# Side-chain replacements in a nanobody against a DUF5615 protein

The target was a DUF5615 domain-containing protein.

Target sequence: MIFLLDANIPPSLQEDILEHQVIHVQSLTEGTATKDKEINDFSFENECVLITKDTDFYDSFLLTGKPPKLILVKLGNVRLRELRSYFRKNWKLIEELIQTHPLLILTKDSIKVTA

Starting nanobody, numbered sequentially like the target: QVQLVESGGGLVQAGGSLRLSCAASGLSFRSNTIAWFRRAPGKEREFVAAIVWYNGRTYYADSVKGRFTISRDHAKNTVSLQMNSLRPEDTAVYYCAAAEEILVNGPDRESLYDYWGQGTRVTVSA

The two are predicted to dock like this:
């Protein structure tokens, strides 16, 4: 799978996403200025899993089917170390869930699976 | 119309064993965390054990670690609590609870659980 990290996700998180291709939005032509529509179109065309903190992508996922898969990070204002620890601790579970569930919502206490 | 039904409670002598079971109707455990809590006479309800149904990850209170084992049965859609080396202080009403979410932190907090059974009584005599 290809994982697309939104601008609000630290690029170093890619070190915790094992055995998959990872692209950060900063590496796209418009970099971190890439607009949400362009992120959605890129994710759809390339069958990406978008990882973002921005709830606007939840709305577009539901209404348009773009991104085709979404991991919404709702951990609050956590430090980079804490974010990376969460992914290291739970990566195997997240990887298994996203294969069969197109939307994951990550909170401090739980992973919510919809549809 | 979700129902959780506990079974397997009873009277047992110290050092003995019991196996509790929790069955669901109206709920598949597939995307759930299932836990056992207990309430001893005159005390607040406390966490015993939890299992994440999807991957089988388990959690135990320190007071029961090594003596109790929580497990799942996919075919029967049940969760069991095997209680070994029972002590009089294990005397309590044992409750099955289920959360609609996959708990990855704090499975010992009862406020995270959406459904609760009626409880099954366990008495451990000296």
């Amino acid at each position: 799978m290809i994982f697309l990290l939104d601008a609000n996700i630290p690029p170093s998180l890619q070190e915790d996403i094992l055995e998959h291709q990872v692209i950060h939005v900063q590496s796209l032509t418009e970099g971190t200025a890439t607009k949400d529509k362009e992120i959605n179109d890129f994710s759809f065309e390339n069958e990406c899993v978008l990882i973002t903190k921005d709830t606007d992508f939840y709305d577009s996922f539901l209404l348009t089917g773009k991104p085709p898969k979404l991991i919404l990070v709702k951990l609050g204002n956590v430090r980079l170390r804490e974010l990376r620890s969460y992914f290291r601790k739970n990566w195997k579970l997240i990887e298994e869930l996203i294969q069969t569930h197109p939307l994951l919502i990550l909170t401090k206490d739980s992973i919510k699976v919809t549809a | 119309q979700v129902q959780l039904v506990e079974s397997g409670g009873g009277l047992v002598q110290a050092g003995g064993s019991l196996r509790l079971s929790c069955a669901a109707s109206g709920l598949s455990f597939r995307s759930n965390t299932i836990a056992w809590f207990r309430r001893a006479p005159g005390k607040e309800r406390e966490f015993v054990a939890a299992i994440v149904w999807y991957n089988g990850r388990t959690y135990y209170a320190d007071s029961v670690k090594g003596r109790f084992t929580i497990s799942r049965d996919h075919a029967k859609n049940t969760v069991s609590l095997q209680m070994n080396s029972l002590r009089p202080e294990d005397t309590a009403v044992y409750y099955c609870a289920a959360a609609e979410e996959i708990l990855v932190n704090g499975p010992d907090r009862e406020s995270l659980y959406d459904y609760w059974g009626q409880g099954t009584r366990v008495t451990v005599s000296a």

Nothing was measured at the bench; all structures and effects on binding were computed.

## Arg109 to Asn

Arg109, in the binder's CDR3 loop, formed a salt bridge with the target's Asp109. With Asn in its place, the complex was predicted to hold about as tightly as the starting design, which remained the template, the best design so far. Asn109 made no lasting contact, but binder Glu101 gained a salt bridge to target Lys112, perhaps offsetting the loss.

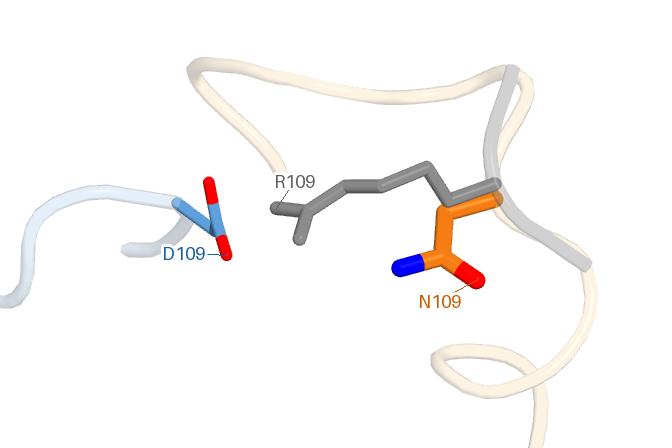
Arg109 to Asn near target Asp109, with the old side chain gray, the new one orange and the target blue. Throughout, dashed lines are the polar contacts of just the one model drawn; the description keeps to bonds found in a majority of the models.

## Val104 to Ile

Val104 in CDR3 rested against target Tyr86, Asn90, Asp109, Ser110 and Ile111, while its backbone hydrogen-bonded to Lys89 and the Asp109 backbone. Its replacement by Ile was predicted to be roughly affinity-neutral and was not kept.

Ile104 retained Tyr86, Ser110 and both interactions with Asp109, but lost the rest. Elsewhere, binder Asn105 settled against Asp109 and binder Tyr54 lost a hydrogen bond. The extra carbon seemed tolerated without adding anything.

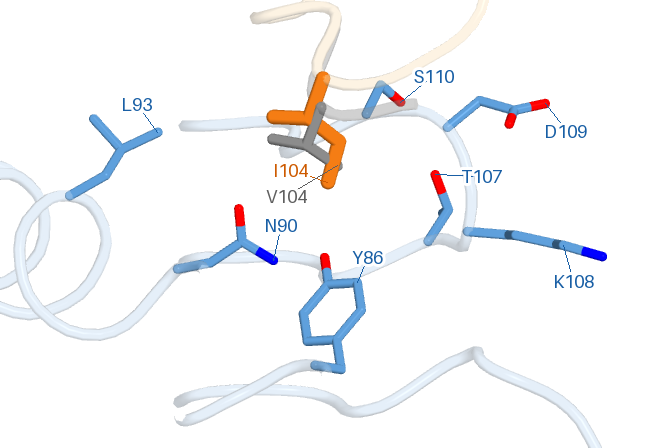
Val104 to Ile, with target residues including Tyr86, Asn90, Asp109 and Ser110.

## Ile102 to Lys

Ile102 in CDR3 touched Leu97 on a target helix and shared a backbone hydrogen bond with Ile111 on a target strand. Per the model, Lys here probably lowered affinity sharply, so the template stood. The candidate could not be placed reliably on the target; a plausible cause was the cost of burying a charge among nonpolar side chains.

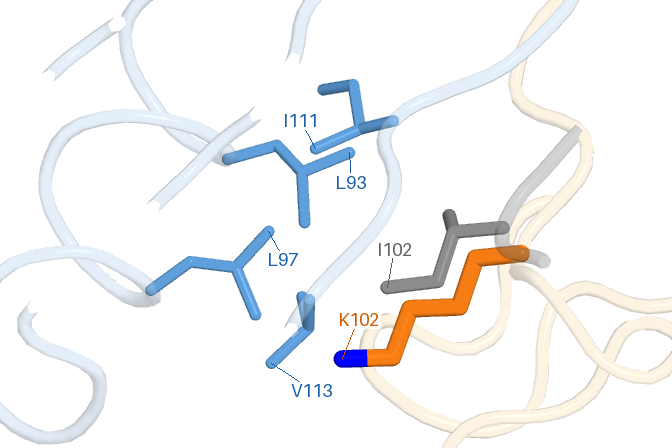
Ile102 to Lys, laid onto the template's pose beside target Leu93, Leu97, Ile111 and Val113.

## Ile102 to Leu

The same Ile102, between target Leu97 and Ile111, next became its isomer Leu. The modelled interface was likely far worse than the template's, and Ile stayed. No dependable binding geometry emerged. Leu branches one carbon farther from the backbone than Ile, which suggested that shape mattered here as well as hydrophobicity.

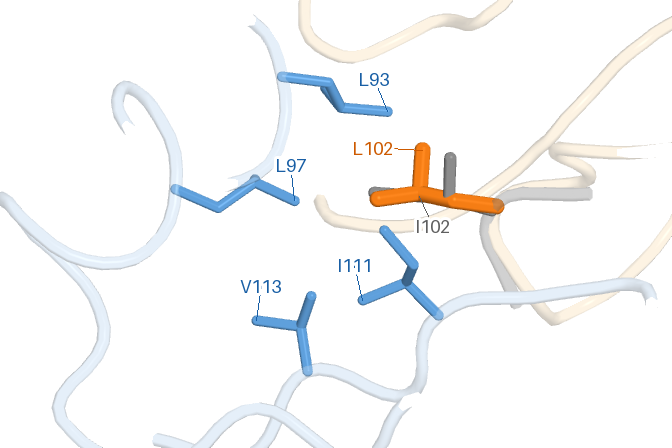
Ile102 to Leu, with target Leu93, Leu97, Ile111 and Val113.

## Arg57 to Thr

Arg57 in CDR2 hydrogen-bonded to target Asn90 but lay near the like charge of Lys89. The Thr variant was predicted to bind about as tightly as the template and was not carried forward. Thr57 had no persistent target contact, so losing a hydrogen bond and relieving a repulsion may have cancelled out.

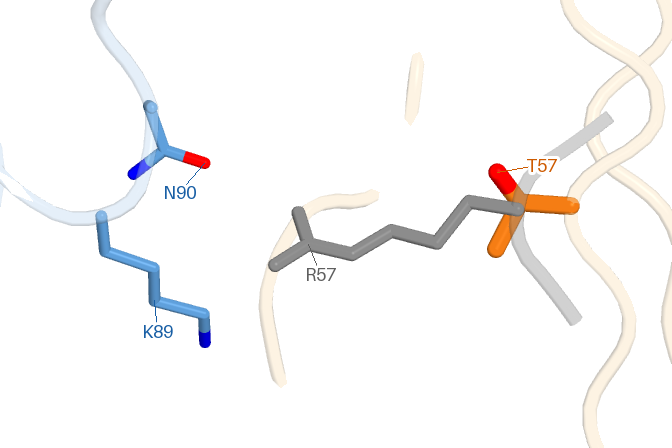
Arg57 to Thr beside target Lys89 and Asn90.

## Ile102 to Met

Flexible, unbranched Met replaced Ile102, the neighbor of target Leu97 and backbone partner of Ile111. The prediction classed this as affinity-reducing, leaving the template unchanged. Met preserved both contacts, but binder Tyr54 lost its packing and hydrogen bond with target Glu96. Accommodating the longer side chain may have displaced CDR2.

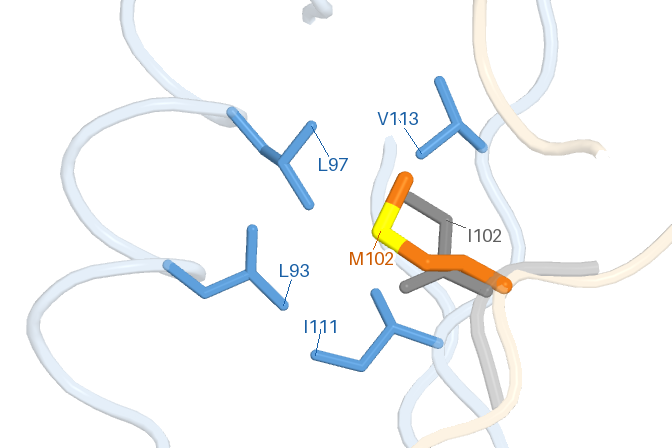
Ile102 to Met among target Leu93, Leu97, Ile111 and Val113.

## Ile102 to Val

This candidate shortened Ile102 by one carbon, preserving its beta branch beside target Leu97 and Ile111. According to the model, Val probably lowered affinity, and it was set aside. Its placement was too uncertain to read contacts from, but Val may have been too short to reach Leu97 well.

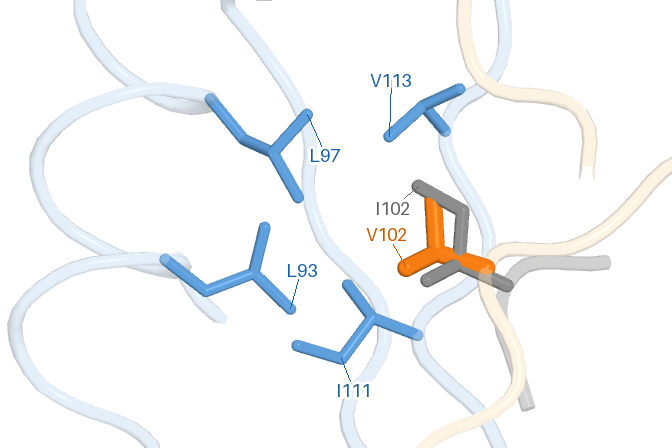
Ile102 to Val, shown with target Leu93, Leu97, Ile111 and Val113.

## Ile102 to Trp, Leu103 to Asn and Val104 to Trp

Three consecutive CDR3 residues changed together. Ile102 had met target Leu97 and Ile111, Leu103 had only grazed Asp109 and Ser110, and Val104 had occupied the patch around Tyr86. The computed interface was likely far poorer than the template's, and none was kept. No trustworthy complex emerged. Two bulky indole rings may have crowded the site, though no single replacement could be blamed.

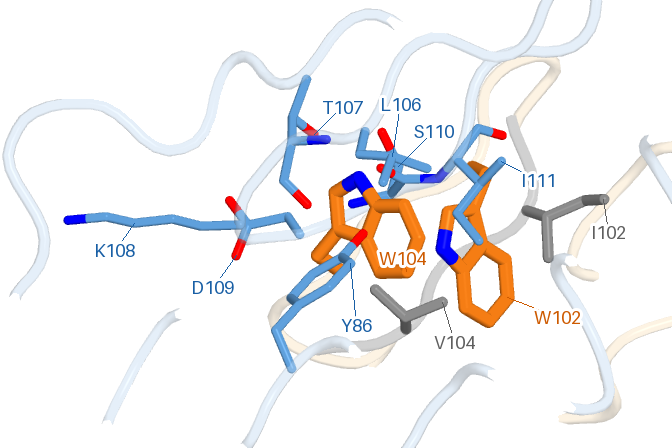
Val104 to Trp and Ile102 to Trp, laid onto the template's pose near target Tyr86, Asp109, Ser110 and Ile111.

## Tyr54 to Phe

Tyr54 in CDR2 lay against the target's helical Leu93, Glu96 and Leu97 and hydrogen-bonded to the Glu96 backbone. The Phe variant was predicted to bind more tightly and became the template.

Phe54 gave up the hydrogen bond, kept all three packing partners and also touched target His101. A hydroxyl must shed water to enter an interface, and here its hydrogen bond may not have repaid that cost.

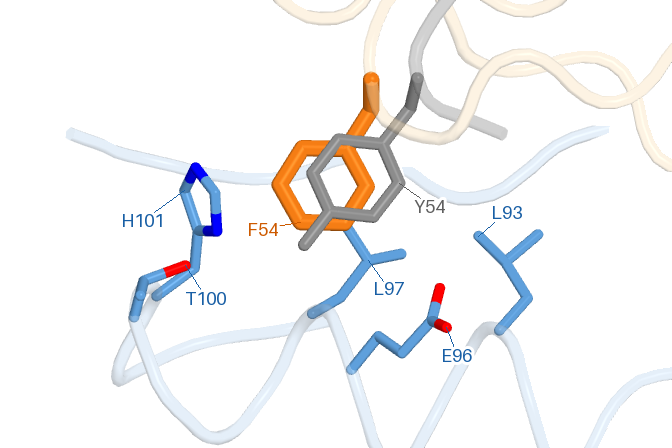
Tyr54 to Phe, with target Leu93, Glu96, Leu97, Thr100 and His101.

## Glu101 to Leu

Glu101 in CDR3 hydrogen-bonded to target Ser110 and leaned against both Ser110 and Lys112. Leu was predicted to be strongly affinity-reducing, so Glu stayed. Leu101 still touched both residues, and binder Asn105 gained contact with target Asp109, but the hydrogen bond to Ser110 vanished. This polar, positively charged spot apparently suited a carboxylate better than a hydrocarbon.

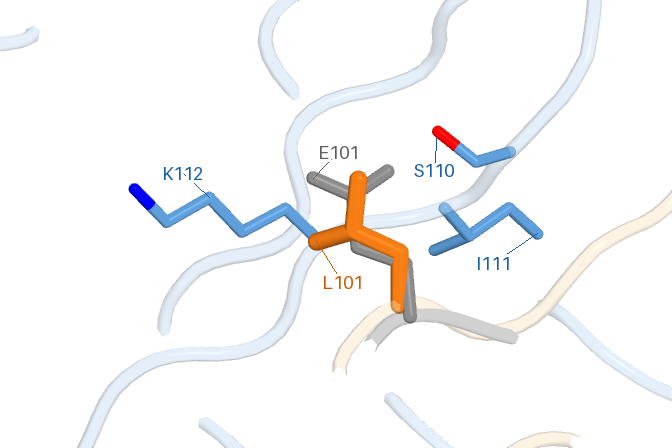
Glu101 to Leu beside target Ser110, Ile111 and Lys112.

## Gly106 to Asn

Gly106 in CDR3 had no stable contact with the target. Per the model, Asn probably boosted affinity, and it joined Phe54 in the template.

Asn106 touched and hydrogen-bonded to target Asp109. Its neighbor Asn105 traded a hydrogen bond to Asp109 for one to the target's Lys108 backbone, while also packing against Asp109. The gain plausibly came from this broader polar network along the target loop.

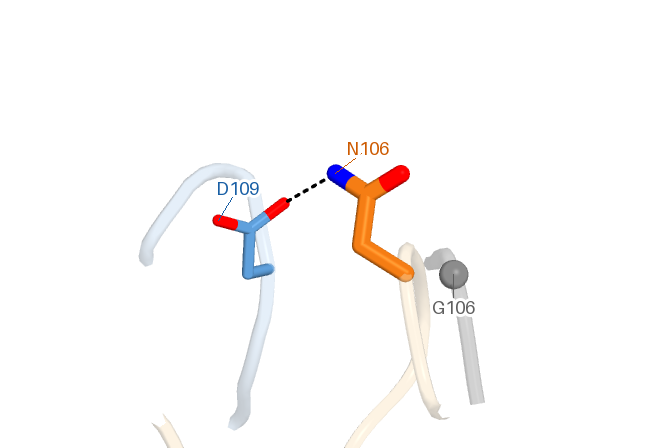
Gly106 to Asn next to target Asp109.

## Ile102 to Phe

On the updated template, Ile102 still contacted target Leu97 and Ile111, and this candidate put Phe there. The predicted interface was likely much worse than the template's, and Ile was retained. The model found no convincing docking arrangement, perhaps because a rigid ring fitted poorly between helix and strand.

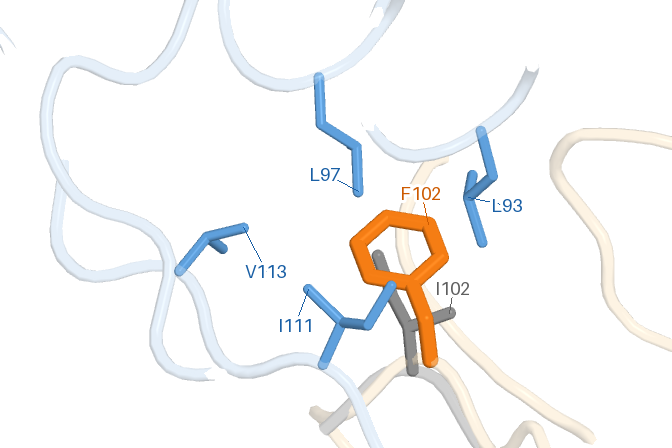
Ile102 to Phe, with target Leu93, Leu97, Ile111 and Val113.

## Phe54 to Gln, Val104 to Trp and Asn105 to Arg

Binder Phe54 had covered target Leu93, Glu96 and Leu97, Val104 the Tyr86 patch, and Asn105 the loop at Lys108 and Asp109. With Gln, Trp and Arg respectively, the complex was predicted to hold far less tightly, and the template stood. Its geometry was unreliable. Lost nonpolar packing, crowding and disturbed hydrogen bonds could all have contributed.

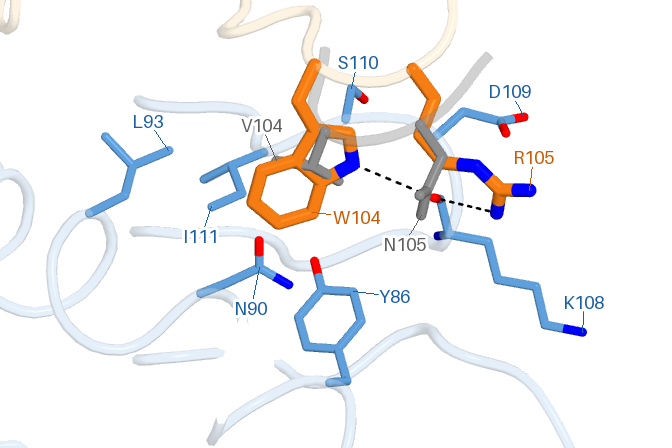
Val104 to Trp and Asn105 to Arg, with target residues including Tyr86, Asn90, Lys108 and Asp109.

## Asn106 to Asp

Binder Asn106, which touched and hydrogen-bonded to target Asp109, became the similarly sized Asp. The prediction marked this as strongly affinity-reducing, so Asn remained. Asp106 made no lasting contact, and binder Asn105 lost its packing and backbone hydrogen bond with Asp109. Repulsion between the two carboxylates probably pushed the loops apart.

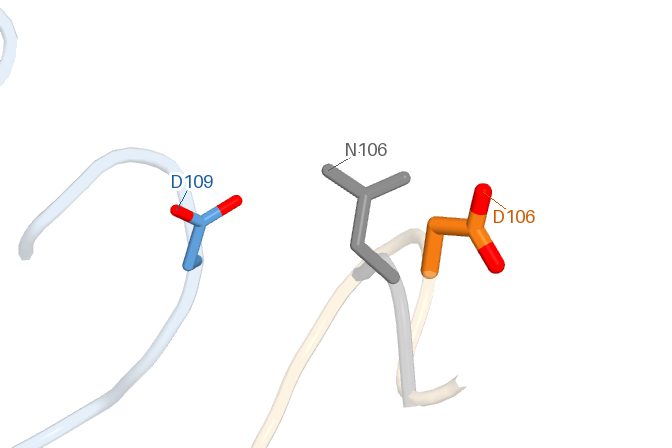
Asn106 to Asp near target Asp109.

## Asn32 to Ser, Trp53 to Ile and Ala99 to Val

These binder residues sat in CDR1, CDR2 and CDR3 respectively, and none contacted the target consistently. In the model, the three replacements together probably raised affinity, and all entered the template.

The new residues made no consistent contact either, although binder Ile102 now also reached target Leu93. Direct contacts at the replaced positions thus did not explain the gain. The loops may have settled differently, but the credit could not be divided.

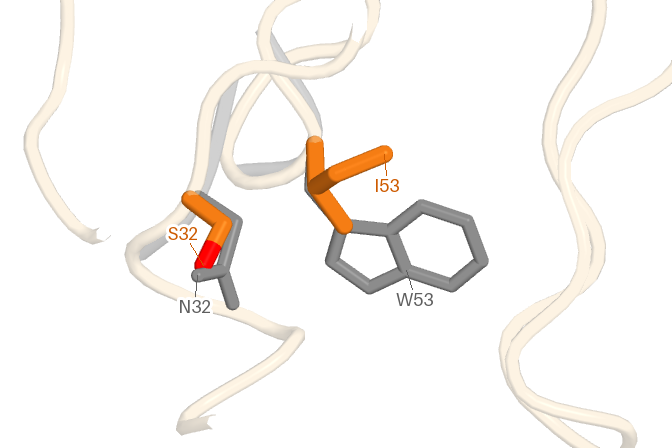
Asn32 to Ser and Trp53 to Ile, with no target residue close enough to draw.

## Phe54 to Trp, Ile102 to Phe and Leu103 to Trp

Binder Phe54 and Ile102 shared target Leu93 and Leu97, with further contacts to Glu96 and Ile111 respectively, while Leu103 only brushed Asp109 and Ser110. With all three enlarged, the modelled interface was likely far worse than the template's, and the candidate was dropped. It could not be positioned with confidence. Phe102 alone had fared very poorly on an earlier template and may have sufficed here, leaving the effect of either Trp unknown.

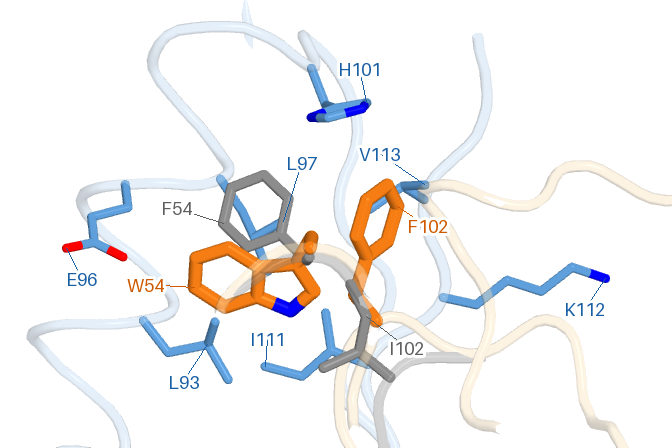
Ile102 to Phe and Phe54 to Trp, laid onto the template's pose near target Leu93, Glu96, Leu97 and Ile111.

## The final design and what this target wants

The best design carried Asn32 to Ser, Trp53 to Ile, Tyr54 to Phe, Ala99 to Val and Gly106 to Asn. It was predicted to bind far better than the start, with a confidently modelled interface.

Final sequence: QVQLVESGGGLVQAGGSLRLSCAASGLSFRSSTIAWFRRAPGKEREFVAAIVIFNGRTYYADSVKGRFTISRDHAKNTVSLQMNSLRPEDTAVYYCAAVEEILVNNPDRESLYDYWGQGTRVTVSA

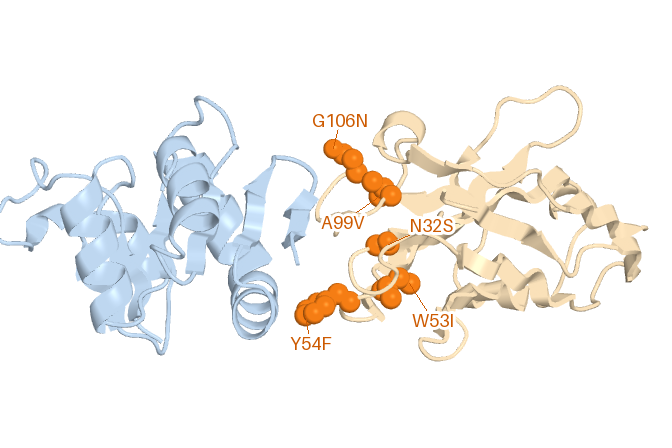
The whole final complex, with the target pale blue, the binder pale orange and side chains that differ from the start as orange spheres.

The predictions favored three nonpolar anchors on the binder. Phe54 and Ile102 covered the target helix at Leu93 and Leu97, and Val104, where Ile was also tolerated, sat by Tyr86. The backbones of Ile102 and Val104 also hydrogen-bonded to target Ile111 and Asp109. Position 102 appeared especially selective, since even Leu, Met and Val fell short of Ile.

Around these anchors, the predictions favored polar side chains: Glu101 facing target Ser110 and Lys112, and the neutral amides Asn105 and Asn106 along the target loop at Lys108 and Asp109. Binder Arg57 and Arg109 each seemed dispensable, while Ser32, Ile53 and Val99 were supported only as a set.

The predictions argued against a negative charge at binder position 106, a hydrocarbon in place of Glu101, and every tested departure from Ile102. Combinations that brought Trp into the interface also fared poorly, although its own effect was never isolated.